# Designing a nanobody against an SH2 domain from Brugia timori

How can a few loops grip a surface that mixes aromatic rings, charged side chains and exposed backbone? That is the problem posed by this site on an SH2 domain-containing protein from Brugia timori. Any polar group the binder buries gives up water and needs a partner in return.

Target sequence: MSRDETDALLNARGVNGDYLVRDSESNPGDYSISLKAAGRNKHFWVQVDTTNKSFKIGTRTFVTMDDLLKHYMASPIYTNDKTNERLFLIKPLPR

Starting nanobody (VHH, 122 residues): QVQLVESGGGLVQAGGSLRLSCAASGLTLSNYDTGWFRQAPGKEREFVAAIFIGGITKYADSVKGRFTISRDNSKNTQYLQMNSLKPEDTAVYYCAATRTLGTTRPEDYDYWGQGTQVTVSS

Folding the sequences together gives this model.
């Protein structure tokens, strides 16, 4: 599923905080987390480290994708101090 | 207040080099994905290069091997070294920053500079 297709799906079916995990278009073998938001949706690169069997997002490393998702349900995955936007993963978009 | 201020643009002959600078205030560049975009007359703004949070760099295919992005965290300044310049590199170059991790799409960048003109003559 492409980023554009994901945006269309999130905008048609999602509410703010709904997310899905998809294959990265730009980085084969990696993932993206796509998050429904009030303004533009947010898309986050999850780098797979096959050597260490881990998942990296920004400066953080997680042993599993589930641990990564759980962390960003409790801590903001996106902030913008200019707009005071703080976004969390809330629930997966139903397939 | 966040400001990104580009400098170092100008007129240069084909084959020449320029180094662009982007000085930031109101944010710490090392906490953001940061990059360079460019826009030629009549064209859409396009990705040139980025340093993602965590240190990974990415380049547009059209500039790979010729352009180098770097950052000096002590000066809160990002650079674009442009070598072997071609007339098609002529554009306004913009510095940008975002918290949307790992993106090369201009619509995902939250903070923008005013741009600096680069003109490459044949």

All structures and binding effects here are computed, not measured. Numbering is sequential along each chain, without an antibody numbering scheme.

At the start, the binder's CDR2 lies against target W45, G58 and T59. Its CDR3 runs along the target's H43–W45 strand and reaches target R3, D4, R40 and the Y78–K82 stretch. Each trial mutates the best binder so far, called the reference, and is compared with it.

## Trial 1

What does L101T in CDR3 do?

Result: The mutation is predicted to stabilize the complex and enters the reference. L101 rests against target F44 and I57 and shares a backbone hydrogen bond with target W45. T101 only grazes target H43, F44 and W45, while binder T100 gains contact with target G58. The loop may settle differently, but these contacts do not explain the gain.

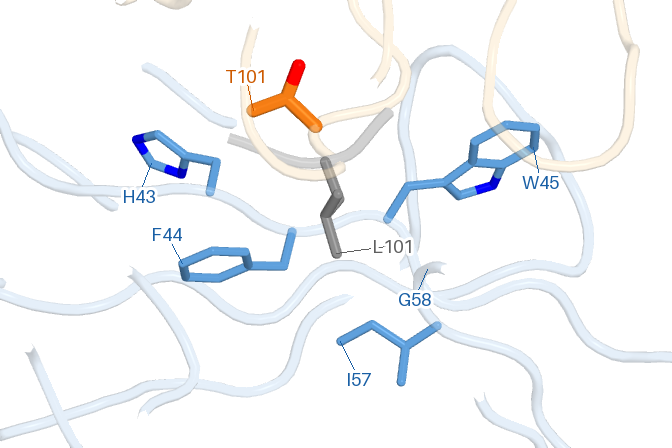
L101T beside target H43, F44, W45 and I57, with the old side chain gray, the new one orange and target residues blue. Throughout, dashed lines are the polar contacts of just the one model drawn; the description keeps to bonds found in a majority of the models.

## Trial 2

How does K58A/R105Y, in CDR2 and CDR3, fare?

Result: Predicted affinity falls sharply. In the reference, K58 brushes target S26 and N27, and R105 forms a salt bridge with target D4 while lying against the like-charged target R3. The variant cannot be placed reliably. Losing the bridge may matter, but the two mutations cannot be separated.

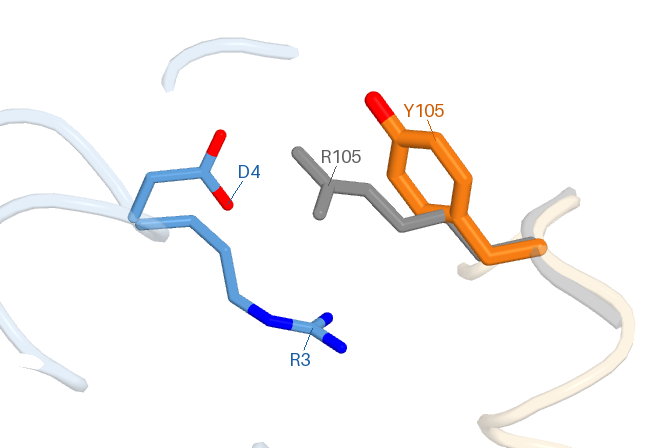
R105Y near target R3 and D4, with the variant overlaid on the earlier pose.

## Trial 3

What follows from G54N/T100E, in CDR2 and CDR3?

Result: Predicted affinity rises, and both mutations are carried forward. G54 has no lasting contact, whereas N54 hydrogen-bonds to target Q47. T100 touches target G58 and pairs with the backbone of target W45. E100 instead forms a salt bridge with target R40, lies against target K42 and Y78, and hydrogen-bonds to the backbone of target H43.

Binder T101 now pairs backbone to backbone with target H43 and W45, as neighboring strands do in a sheet. These bonds plausibly help, though neither mutation can take sole credit.

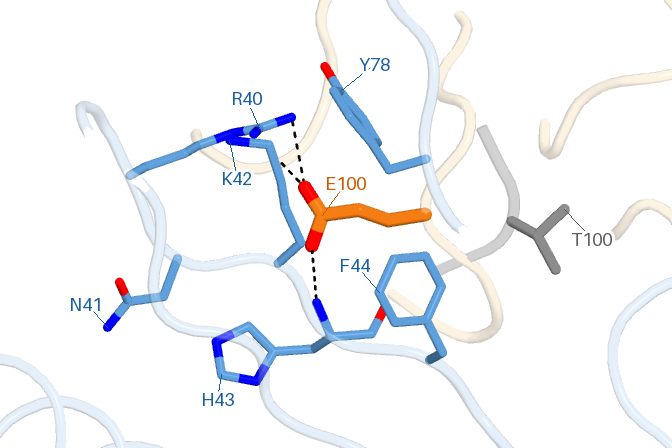
T100E near target R40, K42, H43 and Y78, with the old binder overlaid on the new pose.

## Trial 4

What happens with T101Q, a longer polar side chain?

Result: The mutation is predicted to destabilize the complex strongly. Q101 keeps the backbone pairing with target W45 but loses a second bond to that residue and the pairing with target H43. Binder E100 also loses its bond to target H43, suggesting that the loop sits less well along the strand.

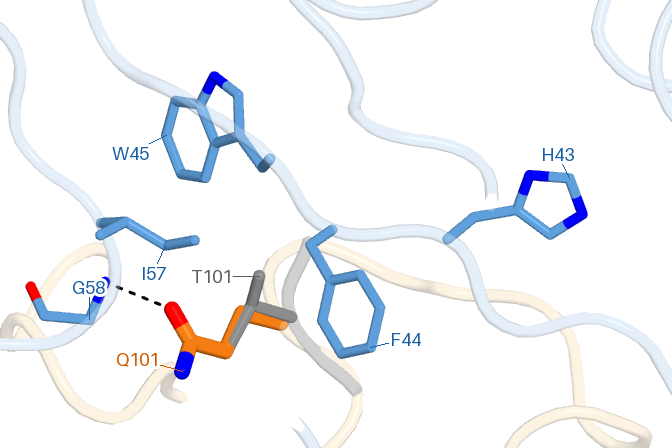
T101Q beside target H43, F44 and W45.

## Trial 5

What does an aromatic ring bring in E100W?

Result: Predicted affinity falls. W100 gives up the salt bridge to target R40, settles against target F44, I57 and G58, and takes over the backbone pairing with target W45. Binder T101 loses its pairing with the strand, and binder R99 leaves target Y78. New contacts, including binder N54 against target W45, apparently do not make up for the shifted loop.

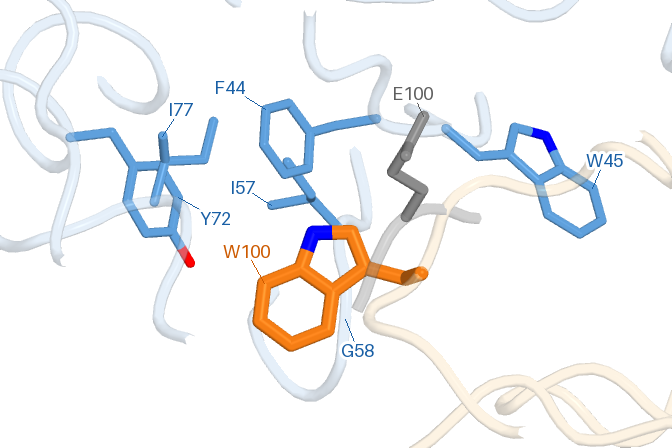
E100W near target F44, W45, I57 and G58, with the old binder overlaid on the new pose.

## Trial 6

What about reversing the charge with E100R?

Result: A large fall in affinity is predicted, and no dependable binding arrangement emerges. E100 sits by target R40 and K42, so arginine would probably replace attraction with repulsion.

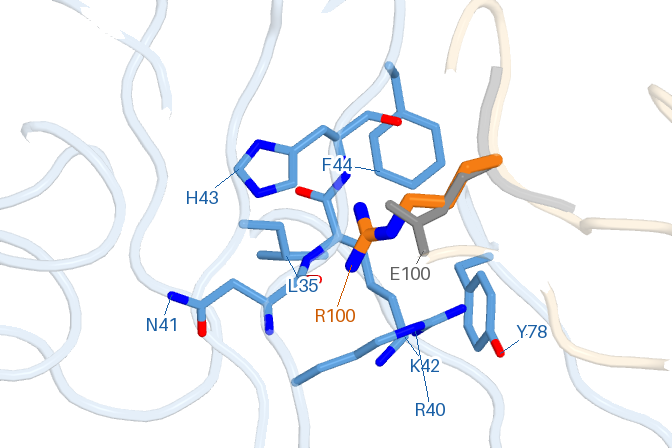
E100R near target R40, K42 and Y78, with the variant overlaid on the earlier pose.

## Trial 7

How does Y32R/I56W, in CDR1 and CDR2, compare?

Result: The pair is predicted to destabilize the complex greatly. Y32 skims target D81, but R32 finds no stable partner. W56 keeps the contact of I56 with target W45 and adds target Q47. Elsewhere, binder T101 loses its backbone bond with target H43, and binder D110 its bond to target K82. Either mutation could be disturbing CDR3.

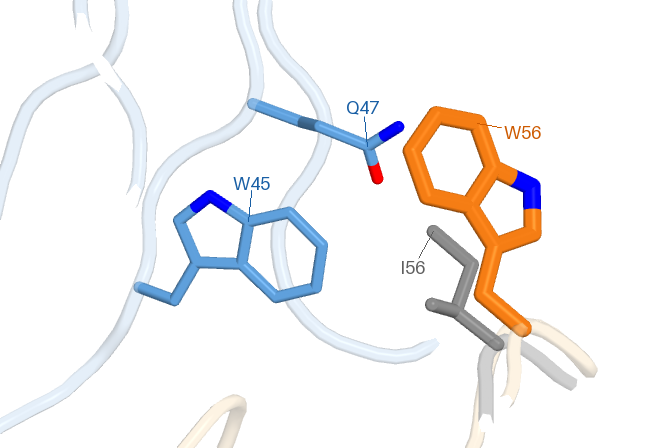
I56W beside target W45 and Q47.

## Trial 8

What is the effect of R105I?

Result: Predicted affinity drops. I105 still touches target R3 and removes the like-charge pairing, but it cannot form a salt bridge with target D4. That bridge seems to be worth more than the repulsion costs.

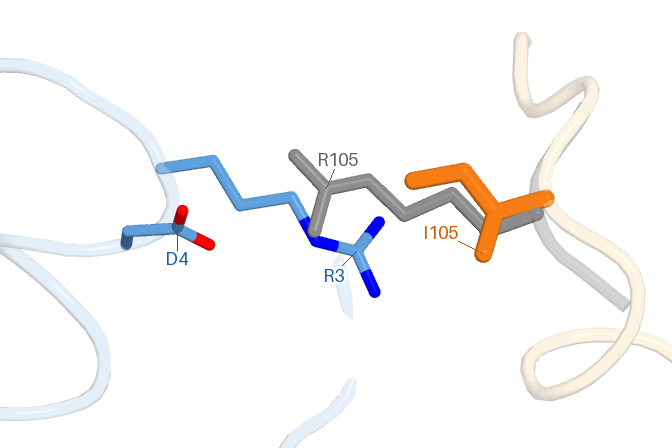
R105I beside target R3 and D4.

## Trial 9

How does the bulkier T101W perform?

Result: Predicted affinity falls steeply. W101 lies against target F44, W45, I57 and G58 and keeps both bonds to target W45, but loses the backbone pairing with target H43. As with glutamine, that loss may be the problem, and extra nonpolar contact does not rescue it.

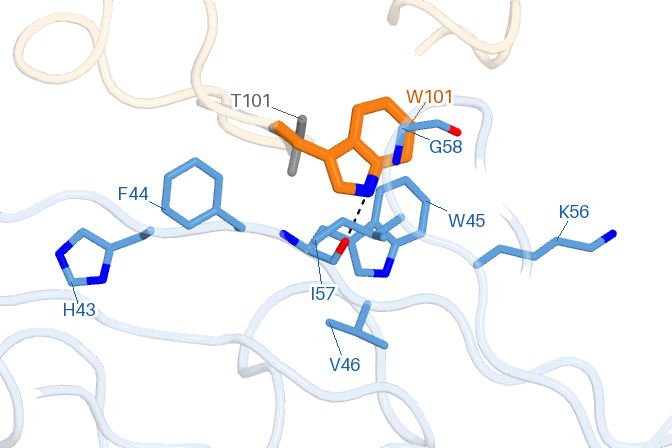
T101W among target H43, F44, W45, I57 and G58.

## Trial 10

What does F52I do in CDR2?

Result: The mutation is predicted to destabilize the complex. Both side chains touch target W45, but with isoleucine, binder T101 loses its backbone bond with target H43. A flat ring may fit the tryptophan better and help hold CDR3 in place.

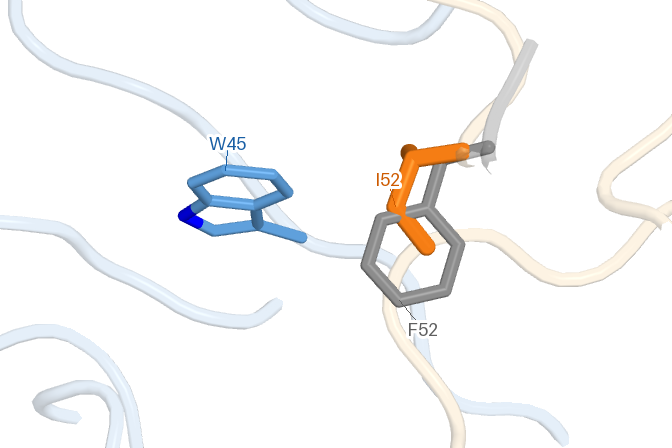
F52I beside target W45.

## Trial 11

What comes of N54V?

Result: Affinity is predicted to fall. Valine trades the hydrogen bond to target Q47 for contact with target W45. This suggests that a polar partner for the glutamine is more useful here than added nonpolar surface.

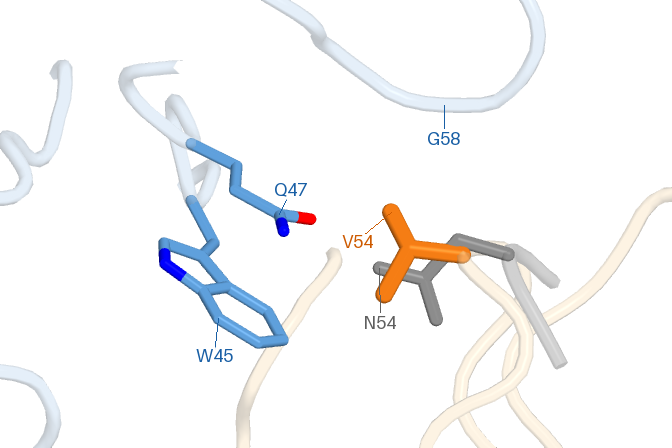
N54V near target W45 and Q47.

## Trial 12

How does the CDR3 pair R105Q/D108Y fare?

Result: Predicted affinity falls a long way, and the variant's position is uncertain. In the reference, R105 bridges to target D4, while D108 bridges to target R3 and makes a backbone hydrogen bond to target R40. Removing both charges is a likely cause, though the share of each is unknown.

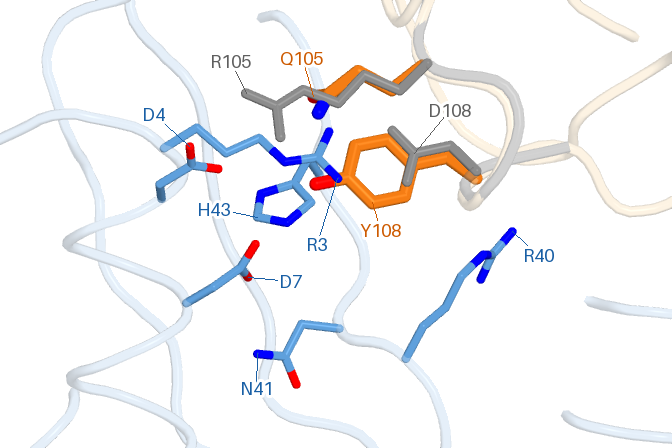
R105Q/D108Y near target R3, D4 and R40, with the variant overlaid on the earlier pose.

## Trial 13

What changes with R99K in CDR3?

Result: The mutation is predicted to stabilize the complex and joins the reference. Lysine keeps the positive charge and the contact with target Y78 but drops arginine's hydrogen bond to target T79. The contacts give no clear reason for the gain.

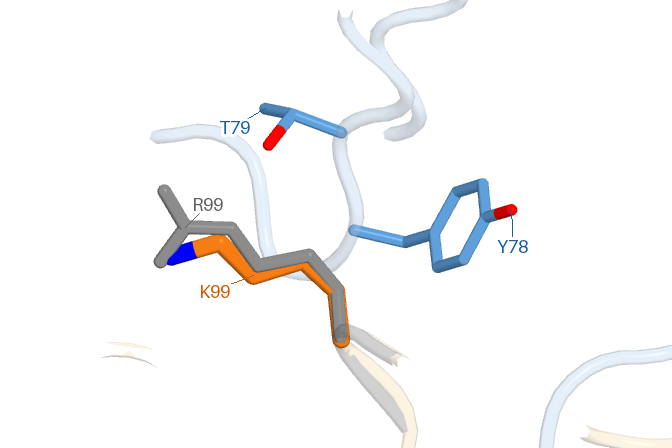
R99K beside target Y78 and T79.

## Trial 14

What does G102V/D108E do to CDR3?

Result: Strong destabilization is predicted, with no trustworthy placement of the binder. In the reference, G102 lightly touches target W45, and D108 forms salt bridges with target R3 and R40. Valine could restrict the loop, or the longer glutamate could misplace the charge. This trial cannot say which.

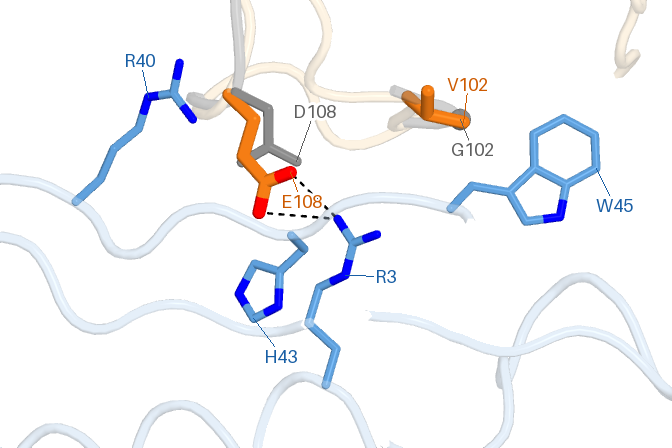
G102V/D108E near target R3, R40 and W45.

## Trial 15

What happens when D110N turns a CDR3 acid into an amide?

Result: Predicted affinity drops sharply. N110 keeps the backbone hydrogen bond to target K82 but loses the salt bridge with target R40 and the hydrogen bond to target Y78. Binder Y32 gains a bond to target D81, apparently too little to compensate. Since the two side chains are nearly the same shape, the charge probably matters.

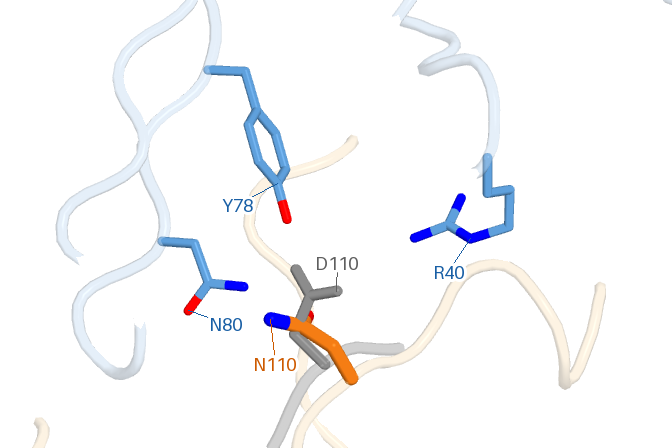
D110N near target R40, Y78 and N80.

## Trial 16

And what about D108Q?

Result: This mutation is predicted to destabilize the complex severely, leaving its geometry unresolved. Glutamine cannot reproduce the salt bridges of D108 with target R3 and R40. It is also longer, so both charge and reach may contribute.

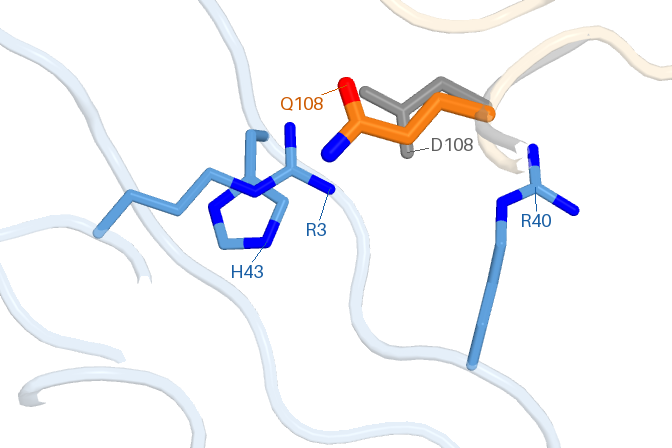
D108Q near target R3 and R40, with the variant overlaid on the earlier pose.

## Trial 17

How does F52E compare?

Result: Predicted affinity falls heavily, and no reliable bound structure is found. Glutamate replaces the ring lying on target W45 with a charge that is costly to bury. That would explain why it fares worse than the nonpolar isoleucine.

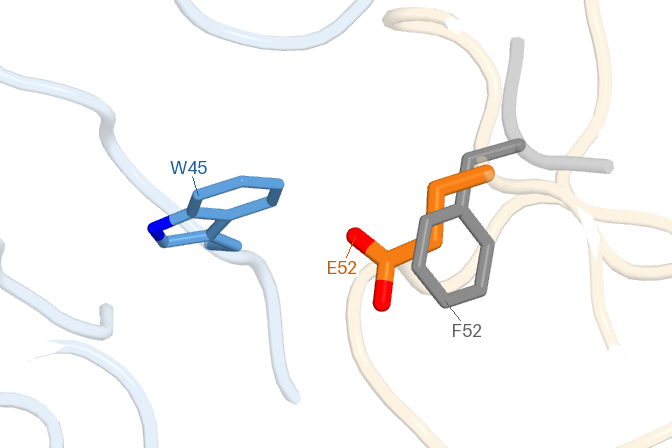
F52E beside target W45.

## Trial 18

What do two arginines do in K58R/T101R?

Result: Predicted affinity rises, and the pair enters the reference. K58 only brushes target S26, whereas R58 hydrogen-bonds to target N27. R101 loses threonine's extra bond to target W45, but touches target F44 and keeps the backbone pairing with both target H43 and W45.

A long side chain can therefore fit at 101. Unlike glutamine and tryptophan, arginine here leaves the pairing intact, although the gain cannot be assigned to either mutation alone.

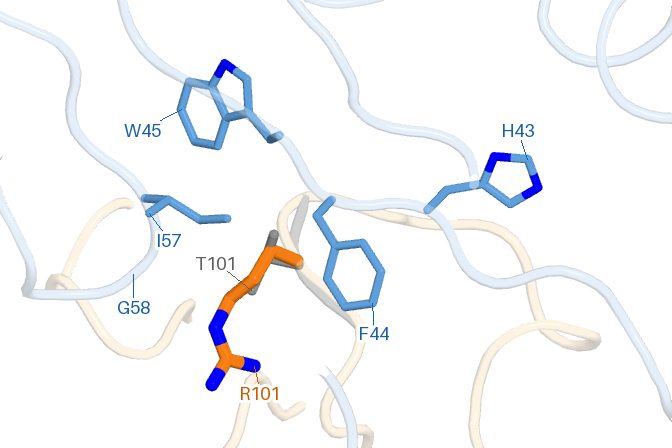
T101R beside target H43, F44 and W45.

## Trial 19

What is the effect of E107W in CDR3?

Result: A large loss of affinity is predicted, and the binder has no well-defined placement. E107 makes a backbone hydrogen bond to target R40, which tryptophan could in principle keep, so this contact alone does not explain the loss. Added bulk or lost negative charge near the target's arginines may be responsible.

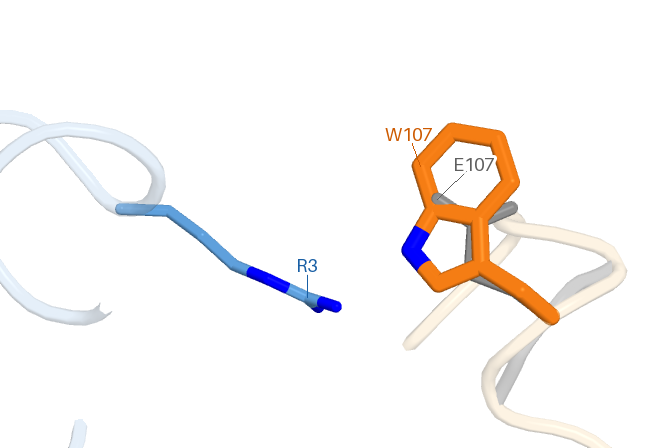
E107W near target R3, with the variant overlaid on the earlier pose.

## The final design

The best design overall comes from trial 18 and carries G54N/K58R/R99K/T100E/L101R. Its predicted affinity is far higher than that of the starting nanobody, and its interface is modelled with confidence.

Final sequence: QVQLVESGGGLVQAGGSLRLSCAASGLTLSNYDTGWFRQAPGKEREFVAAIFINGITRYADSVKGRFTISRDNSKNTQYLQMNSLKPEDTAVYYCAATKERGTTRPEDYDYWGQGTQVTVSS

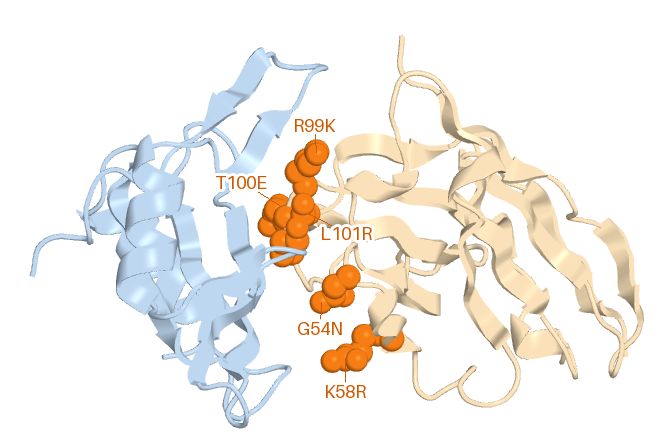
The whole final complex, with the target pale blue, the binder pale orange and side chains that differ from the start as orange spheres.

## What this target wants from a binder

The predictions favor acids facing the target's basic patch: binder E100 and D110 for target R40, and binder D108 for target R3. They also favor keeping binder E107 nearby, and binder R105 opposite target D4.

Along the target strand, they favor backbone pairing of binder position 101 with target H43 and W45. Threonine supports this, as does arginine when introduced with K58R. Binder K99 is preferred to arginine against target Y78.

In CDR2, the predictions favor aromatic F52 on target W45, with I56 retained beside it, and polar N54 facing target Q47. Binder R58 adds a bond to target N27, though its separate value is untested.

They argue against neutralizing or reversing the CDR3 charges that form salt bridges, placing an acid at binder position 52, and adding bulk that disturbs the strand pairing. Every variant with a new tryptophan has lower predicted affinity, even where the ring finds more of the target to touch.